# Shaping a nanobody against a Flavobacterium immunity protein

Our target was the Immunity protein 30 domain-containing protein from Flavobacterium.

Target sequence: MNIKKLFSFSKKAKIFNLFDKAIETKSSEILLKALHFVFKEQIDLDYVNYFMRLLPEAWHEEHEEIINLIWLHNLNDDVFSDVLYLIAVNPETYRKYDDENESTLRKCIHVLREINSEKSNLYIEKLKSLNNPNVYFALENYN

Starting nanobody, numbered sequentially along its chain: DVQLQASGGGSVQAGGSLRLSCVASQNINSFFVMGWYRQVPGSQRERVALIGKEIIDYAGSVEGRFTISRDNAKNSIYLQMNNLKPEDSAVYYCRAEGYFDYWGQGTQVTVSS

The predicted pose of the binder on its target:
């Protein structure tokens, strides 16, 4: 048995326990702690359920960080397309305290573009109609 | 890893000018967006100007007074700040956005009445 693999499995279980506790108690502090551990890990499809449960929630301010994890680790699954669009068009709910809220919009678009599904591409077309230059900042890296 | 070195801050009187520079340790064409942000102690960091490959965008409070530019050969972006006001006083940070986000250490701008 590879000792590194065993430690990685153990750490994953602890991270998931932190996610469970953060969701149960609606604790932004516990969520932030869990995400700091996740950032250094190999992230796989087991994380998709947690990210789907966290992304639509307004009790935390970690939406950009979760989107970064999806993007960086190529978890570009169409299951995220609806919630990415929701975050992109609702800055007052999901991004209002972040002076980088336009970076969150750009990252939503990066992931929607990487998903490259019929649904995600329709969402990109809807976002283009907003006349927000940050949509075009994100898209100019794909053409 | 990527390092961003911001410089060019200083003290000026209202109506004066400063030019900020940010030098990256790698080719800036590899970033999707670069820009300048500023922060007054105890407040959120706020966007000042963004520059992509061809698109530029400014915060409304600085539009017409500040000009962002880049020089790919020198791996640098710049912020020309004209007609400075006391409310422009802040620490100015450059930022580069790729898969990872990188921040410079900041450079202080102080505008006195």
């Amino acid at each position: 048995m590879n000792i590194k693999k065993l430690f990685s499995f153990s750490k994953k279980a602890k991270i998931f326990n932190l996610f469970d506790k953060a969701i149960e108690t609606k604790s932004s502090e516990i969520l932030l702690k869990a995400l700091h551990f996740v950032f250094k890990e190999q992230i796989d499809l087991d994380y998709v359920n947690y990210f789907m449960r966290l992304l639509p929630e307004a009790w935390h301010e970690e939406h950009e960080e979760i989107i970064n994890l999806i993007w960086l680790h190529n978890l570009n699954d169409d299951v995220f397309s609806d919630v990415l669009y929701l975050i992109a068009v609702n800055p007052e709910t999901y991004r209002k305290y972040d002076d980088e809220n336009e970076s969150t919009l750009r990252k939503c678009i990066h992931v929607l573009r990487e998903i490259n599904s019929e649904k995600s591409n329709l969402y990109i077309e809807k976002l283009k109609s907003l006349n927000n230059p940050n949509v075009y900042f994100a898209l100019e890296n794909y053409n | 890893d990527v390092q961003l070195q911001a410089s060019g801050g200083g003290s000026v009187q209202a109506g004066g000018s400063l030019r900020l520079s940010c030098v990256a340790s790698q080719n800036i064409n590899s970033f999707f967006v670069m820009g300048w942000y500023r922060q007054v102690p105890g407040s959120q960091r706020e966007r000042v100007a963004l520059i992509g490959k061809e698109i530029i965008d400014y915060a409304g409070s600085v539009e017409g007074r500040f000009t962002i530019s880049r020089d790919n050969a020198k791996n640098s972006i710049y912020l020309q700040m004209n007609n400075l006001k006391p409310e422009d006083s802040a620490v100015y940070y450059c930022r580069a956005e790729g898969y990872f986000d990188y921040w410079g250490q900041g450079t202080q701008v102080t505008v006195s009445s």

Every structure and binding outcome here was predicted, and none was measured.

## The CDR2 and CDR1 contacts

We began with D57Y, in the binder's CDR2, and predicted binding was reduced. Asp57 had rested against the target's Phe137. You might have expected tyrosine to pair well with that ring, but the model could no longer place the binder reliably. Perhaps the larger side chain lacked room. The starting design remained our best so far, the incumbent.

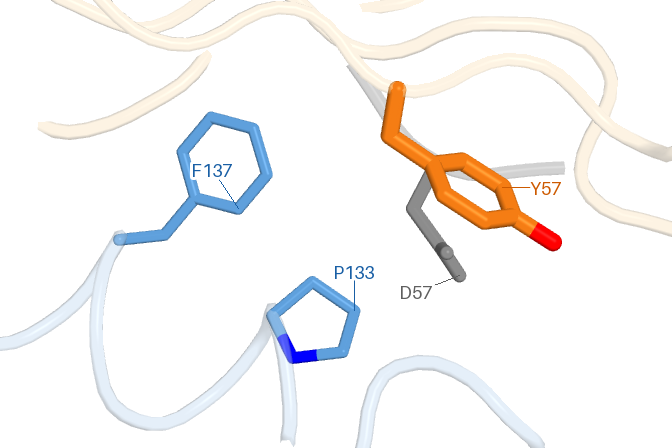
The D57Y swap beside target Pro133 and Phe137, with the old side chain in gray, the new one in orange and target residues in blue. In every panel, a dashed line is a polar contact in that particular model; only those that persist from model to model count as bonds in the text.

Next door came I56F, which was about level with the incumbent by the score. Isoleucine and phenylalanine alike only grazed target Phe137, so the ring added no real packing. Elsewhere, binder Arg95 no longer sat near the similarly positive target Lys107, to no evident benefit. The swap was not kept.

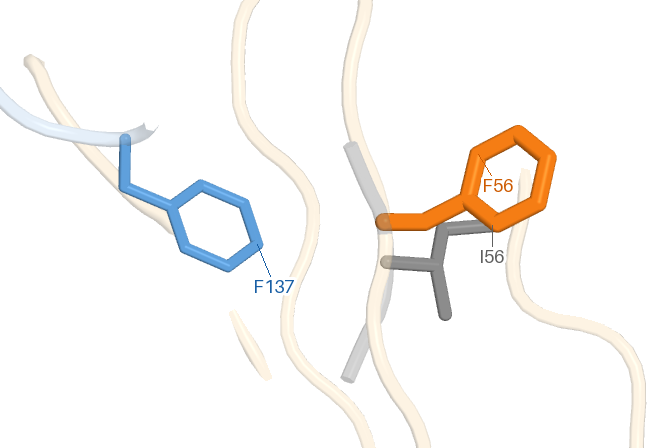
The I56F swap with target Phe137.

The next candidate carried F32W, in CDR1, and was disfavored by the calculation. Binder Phe32 had nestled against target Trp71, His110 and Asn141. With tryptophan, no dependable complex emerged, which suggested that the double ring was too bulky for this spot.

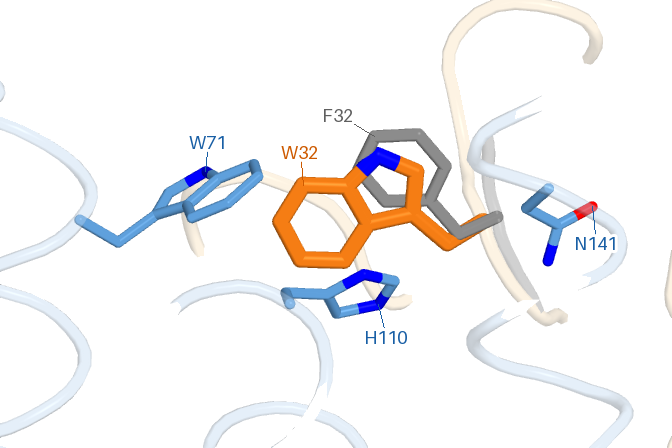
The F32W swap among target Trp71, His110 and Asn141.

Back in CDR2, G52T and I55L arrived together, giving a candidate far less likely to bind, by the model. Binder Gly52 had skimmed target Phe137 and Glu140, while Ile55 had pressed against both and against Tyr136. Afterward, the binder's placement was uncertain. Threonine added bulk where there had been no side chain, and leucine moved a branch point. Either could have spoiled the fit.

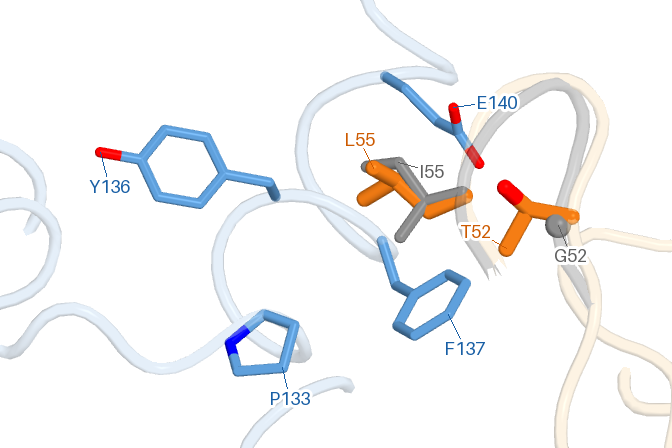
G52T and I55L, laid onto the earlier design's pose, near target Pro133, Tyr136, Phe137 and Glu140.

What about I56L, in the same loop? Predicted binding was sharply reduced, and the model found no convincing arrangement for the pair. Binder Ile56 had only brushed target Phe137, and phenylalanine had been tolerated in its place, so the contacts did not explain this loss. We still had the starting design as incumbent.

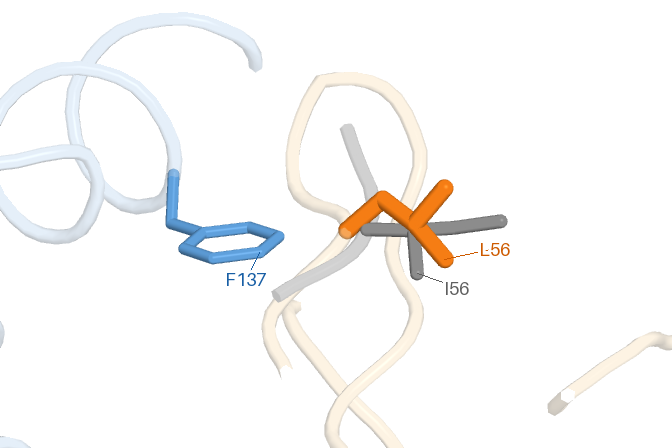
I56L, superimposed on the earlier design's pose, beside target Phe137.

## CDR3 and CDR1 around the target's Trp71

Over in CDR3, the Y99F candidate was superior by the score. Binder Tyr99 had leaned on target Trp71 and Leu72. Phenylalanine kept that packing and gained backbone hydrogen bonds to target Asn68 and Lys107, while binder Arg95 lost its close approach to the positive Lys107. Removing the hydroxyl plausibly let the loop settle better against this greasy stretch of helix. This candidate became the incumbent.

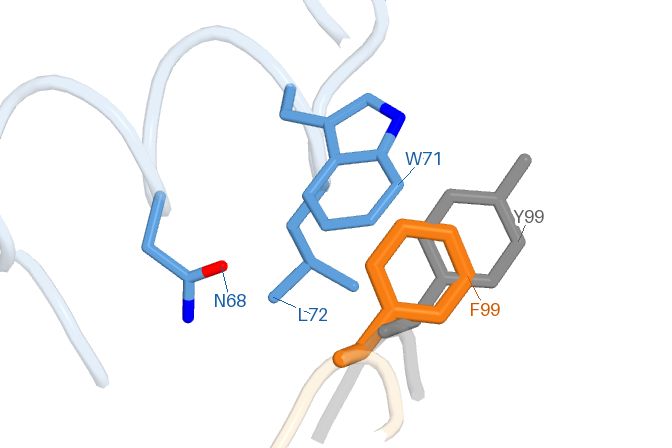
The Y99F swap with target Asn68, Trp71 and Leu72.

The neighboring swap, G98F, left predicted binding essentially unchanged. Binder Gly98 had made glancing contact with target Trp71 and Lys107, and phenylalanine merely grazed Lys107. The new ring apparently found little surface to bury, and it was not carried forward.

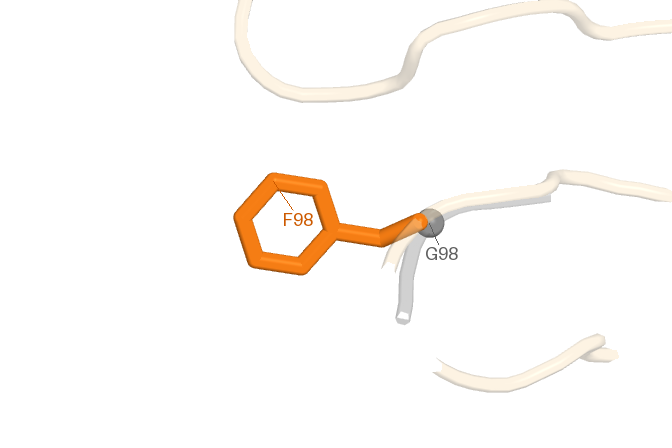
The G98F swap, with no target residue close enough to be drawn.

Then F32L in CDR1 was paired with F99I in CDR3, and the result was expected to be a stronger binder. Leu32 held on to target Trp71 and His110 and traded Asn141 for Arg106. Ile99 preserved the backbone bonds and hydrophobic contacts of Phe99 and added packing against target Asn68.

Elsewhere, binder Glu97 came to rest on target Ser103. Binder Asp101 lost its salt bridge to target Lys107, but also its proximity to the negative Glu64. Smaller aliphatic side chains may have fitted around Trp71 more easily, though neither swap could be credited alone. Both went into the new incumbent.

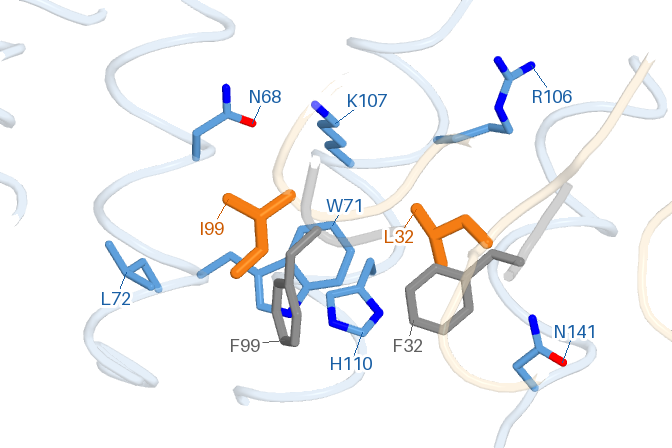
F32L and F99I amid target Asn68, Trp71, Leu72, Arg106, Lys107, His110 and Asn141.

## The polar contacts at target Glu140, Glu64 and Lys107

With E54N, in CDR2, the candidate was inferior by the score. Both glutamate and asparagine made a backbone hydrogen bond to target Glu140. Removing a negative charge near another might have sounded helpful, but the contact stayed the same and offered no explanation for the decline. Binder Glu54 stayed.

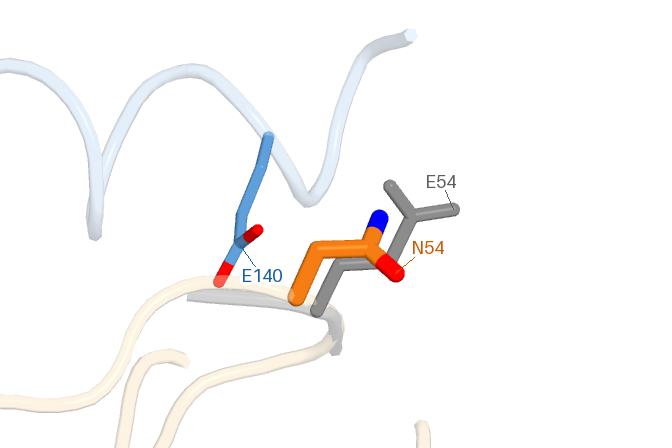
The E54N swap beside target Glu140.

With D101N, in CDR3, predicted binding was improved. The binder's Asp101 had been making only faint contact with the target's Asn101, which happened to share its number. The new asparagine formed hydrogen bonds to target Glu64 and Lys107. A neutral amide, able both to donate and to accept, probably suited this mixed pair of charges better than a carboxylate that Glu64 would repel. The swap joined the incumbent.

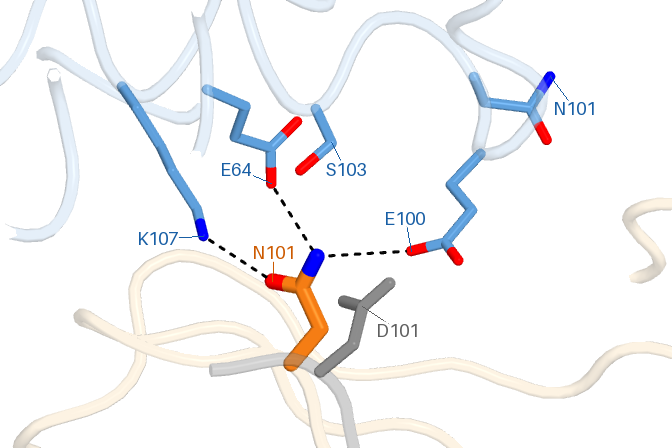
The binder's D101N swap among target Glu64, Glu100, Asn101, Ser103 and Lys107.

E54M took us back to CDR2, and the calculation disfavored it. The backbone bond to target Glu140 survived once more, so the contacts again gave no reason. Since both a polar and a hydrophobic replacement had fallen short, glutamate's charge may have mattered in some indirect way.

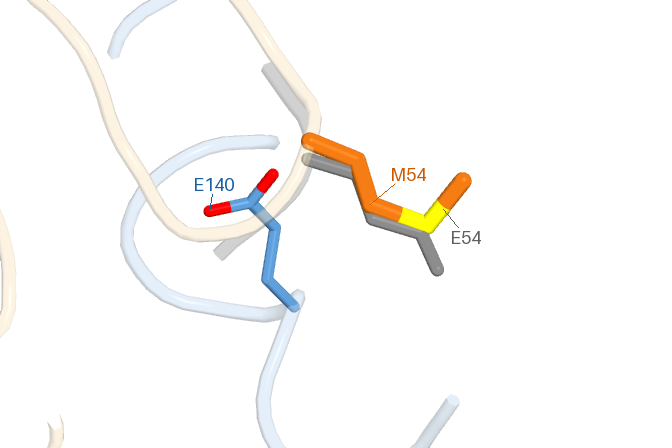
The E54M swap next to target Glu140.

Another candidate combined G52Q in CDR2 with N101R in CDR3 and was expected to be a much weaker binder. In the incumbent, Gly52 had lain lightly against target Phe137 and Glu140, and binder Asn101 had bonded to Glu64 and Lys107. Now the model gave no trustworthy complex. Glutamine may have crowded CDR2, or the long, positive arginine may have been repelled by Lys107. The pairing left the cause open.

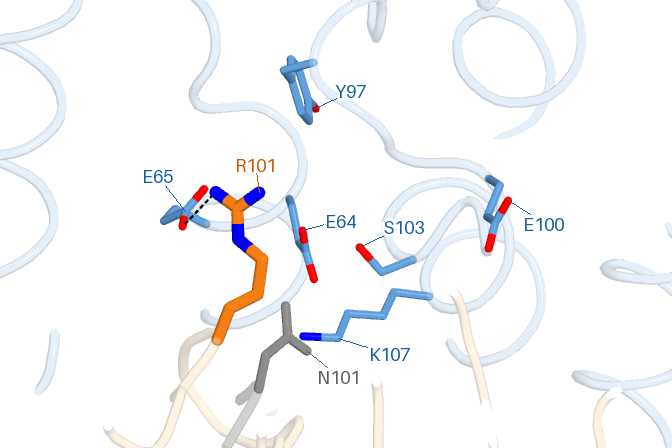
The N101R swap with target Glu64, Glu65, Tyr97, Glu100, Ser103 and Lys107.

## Packing near target Phe137 and Trp71

The CDR2 swap I51M was neither favored nor disfavored by the calculation. Methionine, like isoleucine before it, scarcely reached target Phe137. A longer, more flexible side chain seemed to offer nothing at this fringe of the interface, and the incumbent stood.

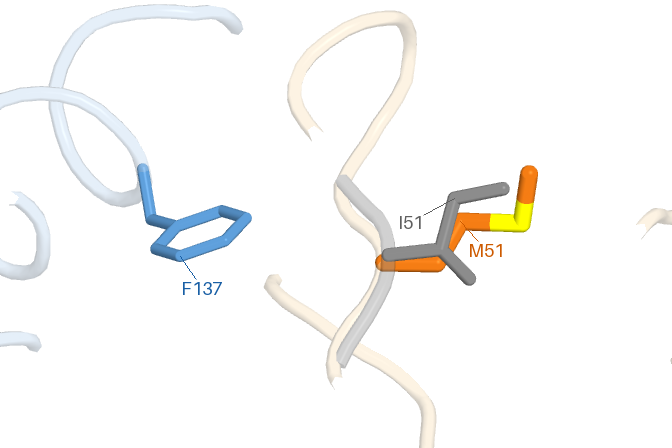
The I51M swap near target Phe137.

Next were L32F in CDR1 and I99P in CDR3, which together were far inferior by the score. Binder Phe32 returned to target Trp71, His110 and Asn141, giving up Arg106. Pro99 kept target Leu72 and the backbone bond to Lys107, but lost Trp71 and all contact with Asn68.

New packing of binder Asp57 on target Pro133, and of binder Phe100 on target Leu72, did not compensate. Proline's lack of a backbone NH could have explained the missing bond to Asn68, although the reversal at position 32 may also have contributed. Neither swap was kept.

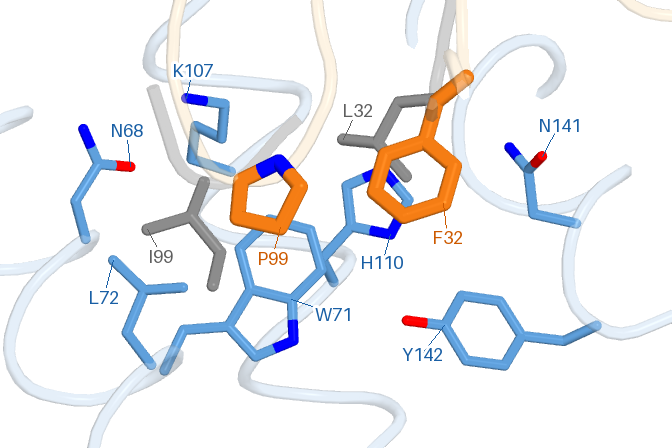
L32F and I99P with target Asn68, Trp71, Leu72, Lys107, His110, Asn141 and Tyr142.

V33F, in CDR1, made the nanobody much less likely to bind, by the model. Val33 had sat against target Arg106 and Phe137, whereas phenylalanine met Trp71 and Lys107, and the whole binder shifted. Its Arg47 gained a hydrogen bond to target Asn134, but its Leu32, Lys53 and Ile55 lost their packing against target Arg106, Glu140 and Tyr136, respectively. The ring was probably too large for valine's niche, and the swap was dropped.

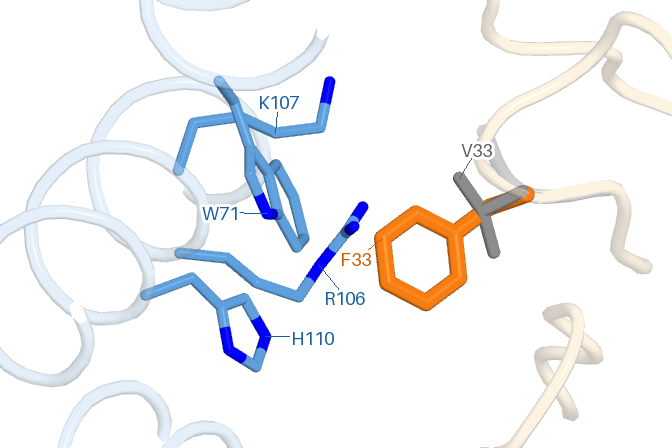
V33F, with the old binder laid onto the new pose, near target Trp71, Arg106, Lys107 and His110.

## The interface as a whole

The best design overall carried F32L, Y99I (by way of phenylalanine) and D101N. Its predicted binding was greatly improved over the start, and its interface was modelled with confidence.

Final sequence: DVQLQASGGGSVQAGGSLRLSCVASQNINSFLVMGWYRQVPGSQRERVALIGKEIIDYAGSVEGRFTISRDNAKNSIYLQMNNLKPEDSAVYYCRAEGIFNYWGQGTQVTVSS

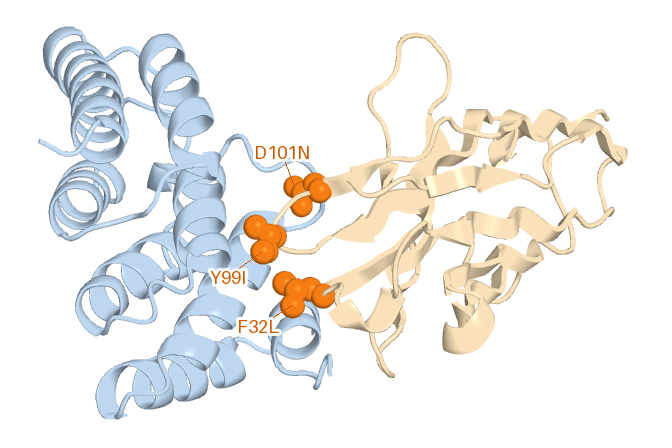
The whole final complex, with the target in pale blue, the binder in pale orange and the side chains that differ from the start as orange spheres.

So what did this target want from a binder? In CDR3, the predictions favored a hydrophobic residue at 99 that covered target Trp71 and Leu72 while making backbone bonds to Asn68 and Lys107. At 101 they favored a neutral amide linking target Glu64 and Lys107. Binder Glu97 formed a salt bridge with target Arg106, and binder Phe100 lay against target Phe39, though neither position was varied.

In CDR1, the preferred design had modest aliphatic side chains: Leu32 against target Trp71, Arg106 and His110, and Val33 against Arg106 and Phe137. CDR2 was best left as it began, with Leu50, Ile55 and Asp57 around target Phe137, and Lys53, Glu54 and Ile55 making backbone bonds to target Glu140.

The predictions argued against larger aromatics at binder positions 32, 33 and 57, against leucine at 56, and against replacing Glu54. They also disfavored candidates with a side chain at 52, leucine at 55, proline at 99 or arginine at 101, although those were seen only in pairs. Extra hydrophobic bulk that hardly reached the target brought no predicted gain.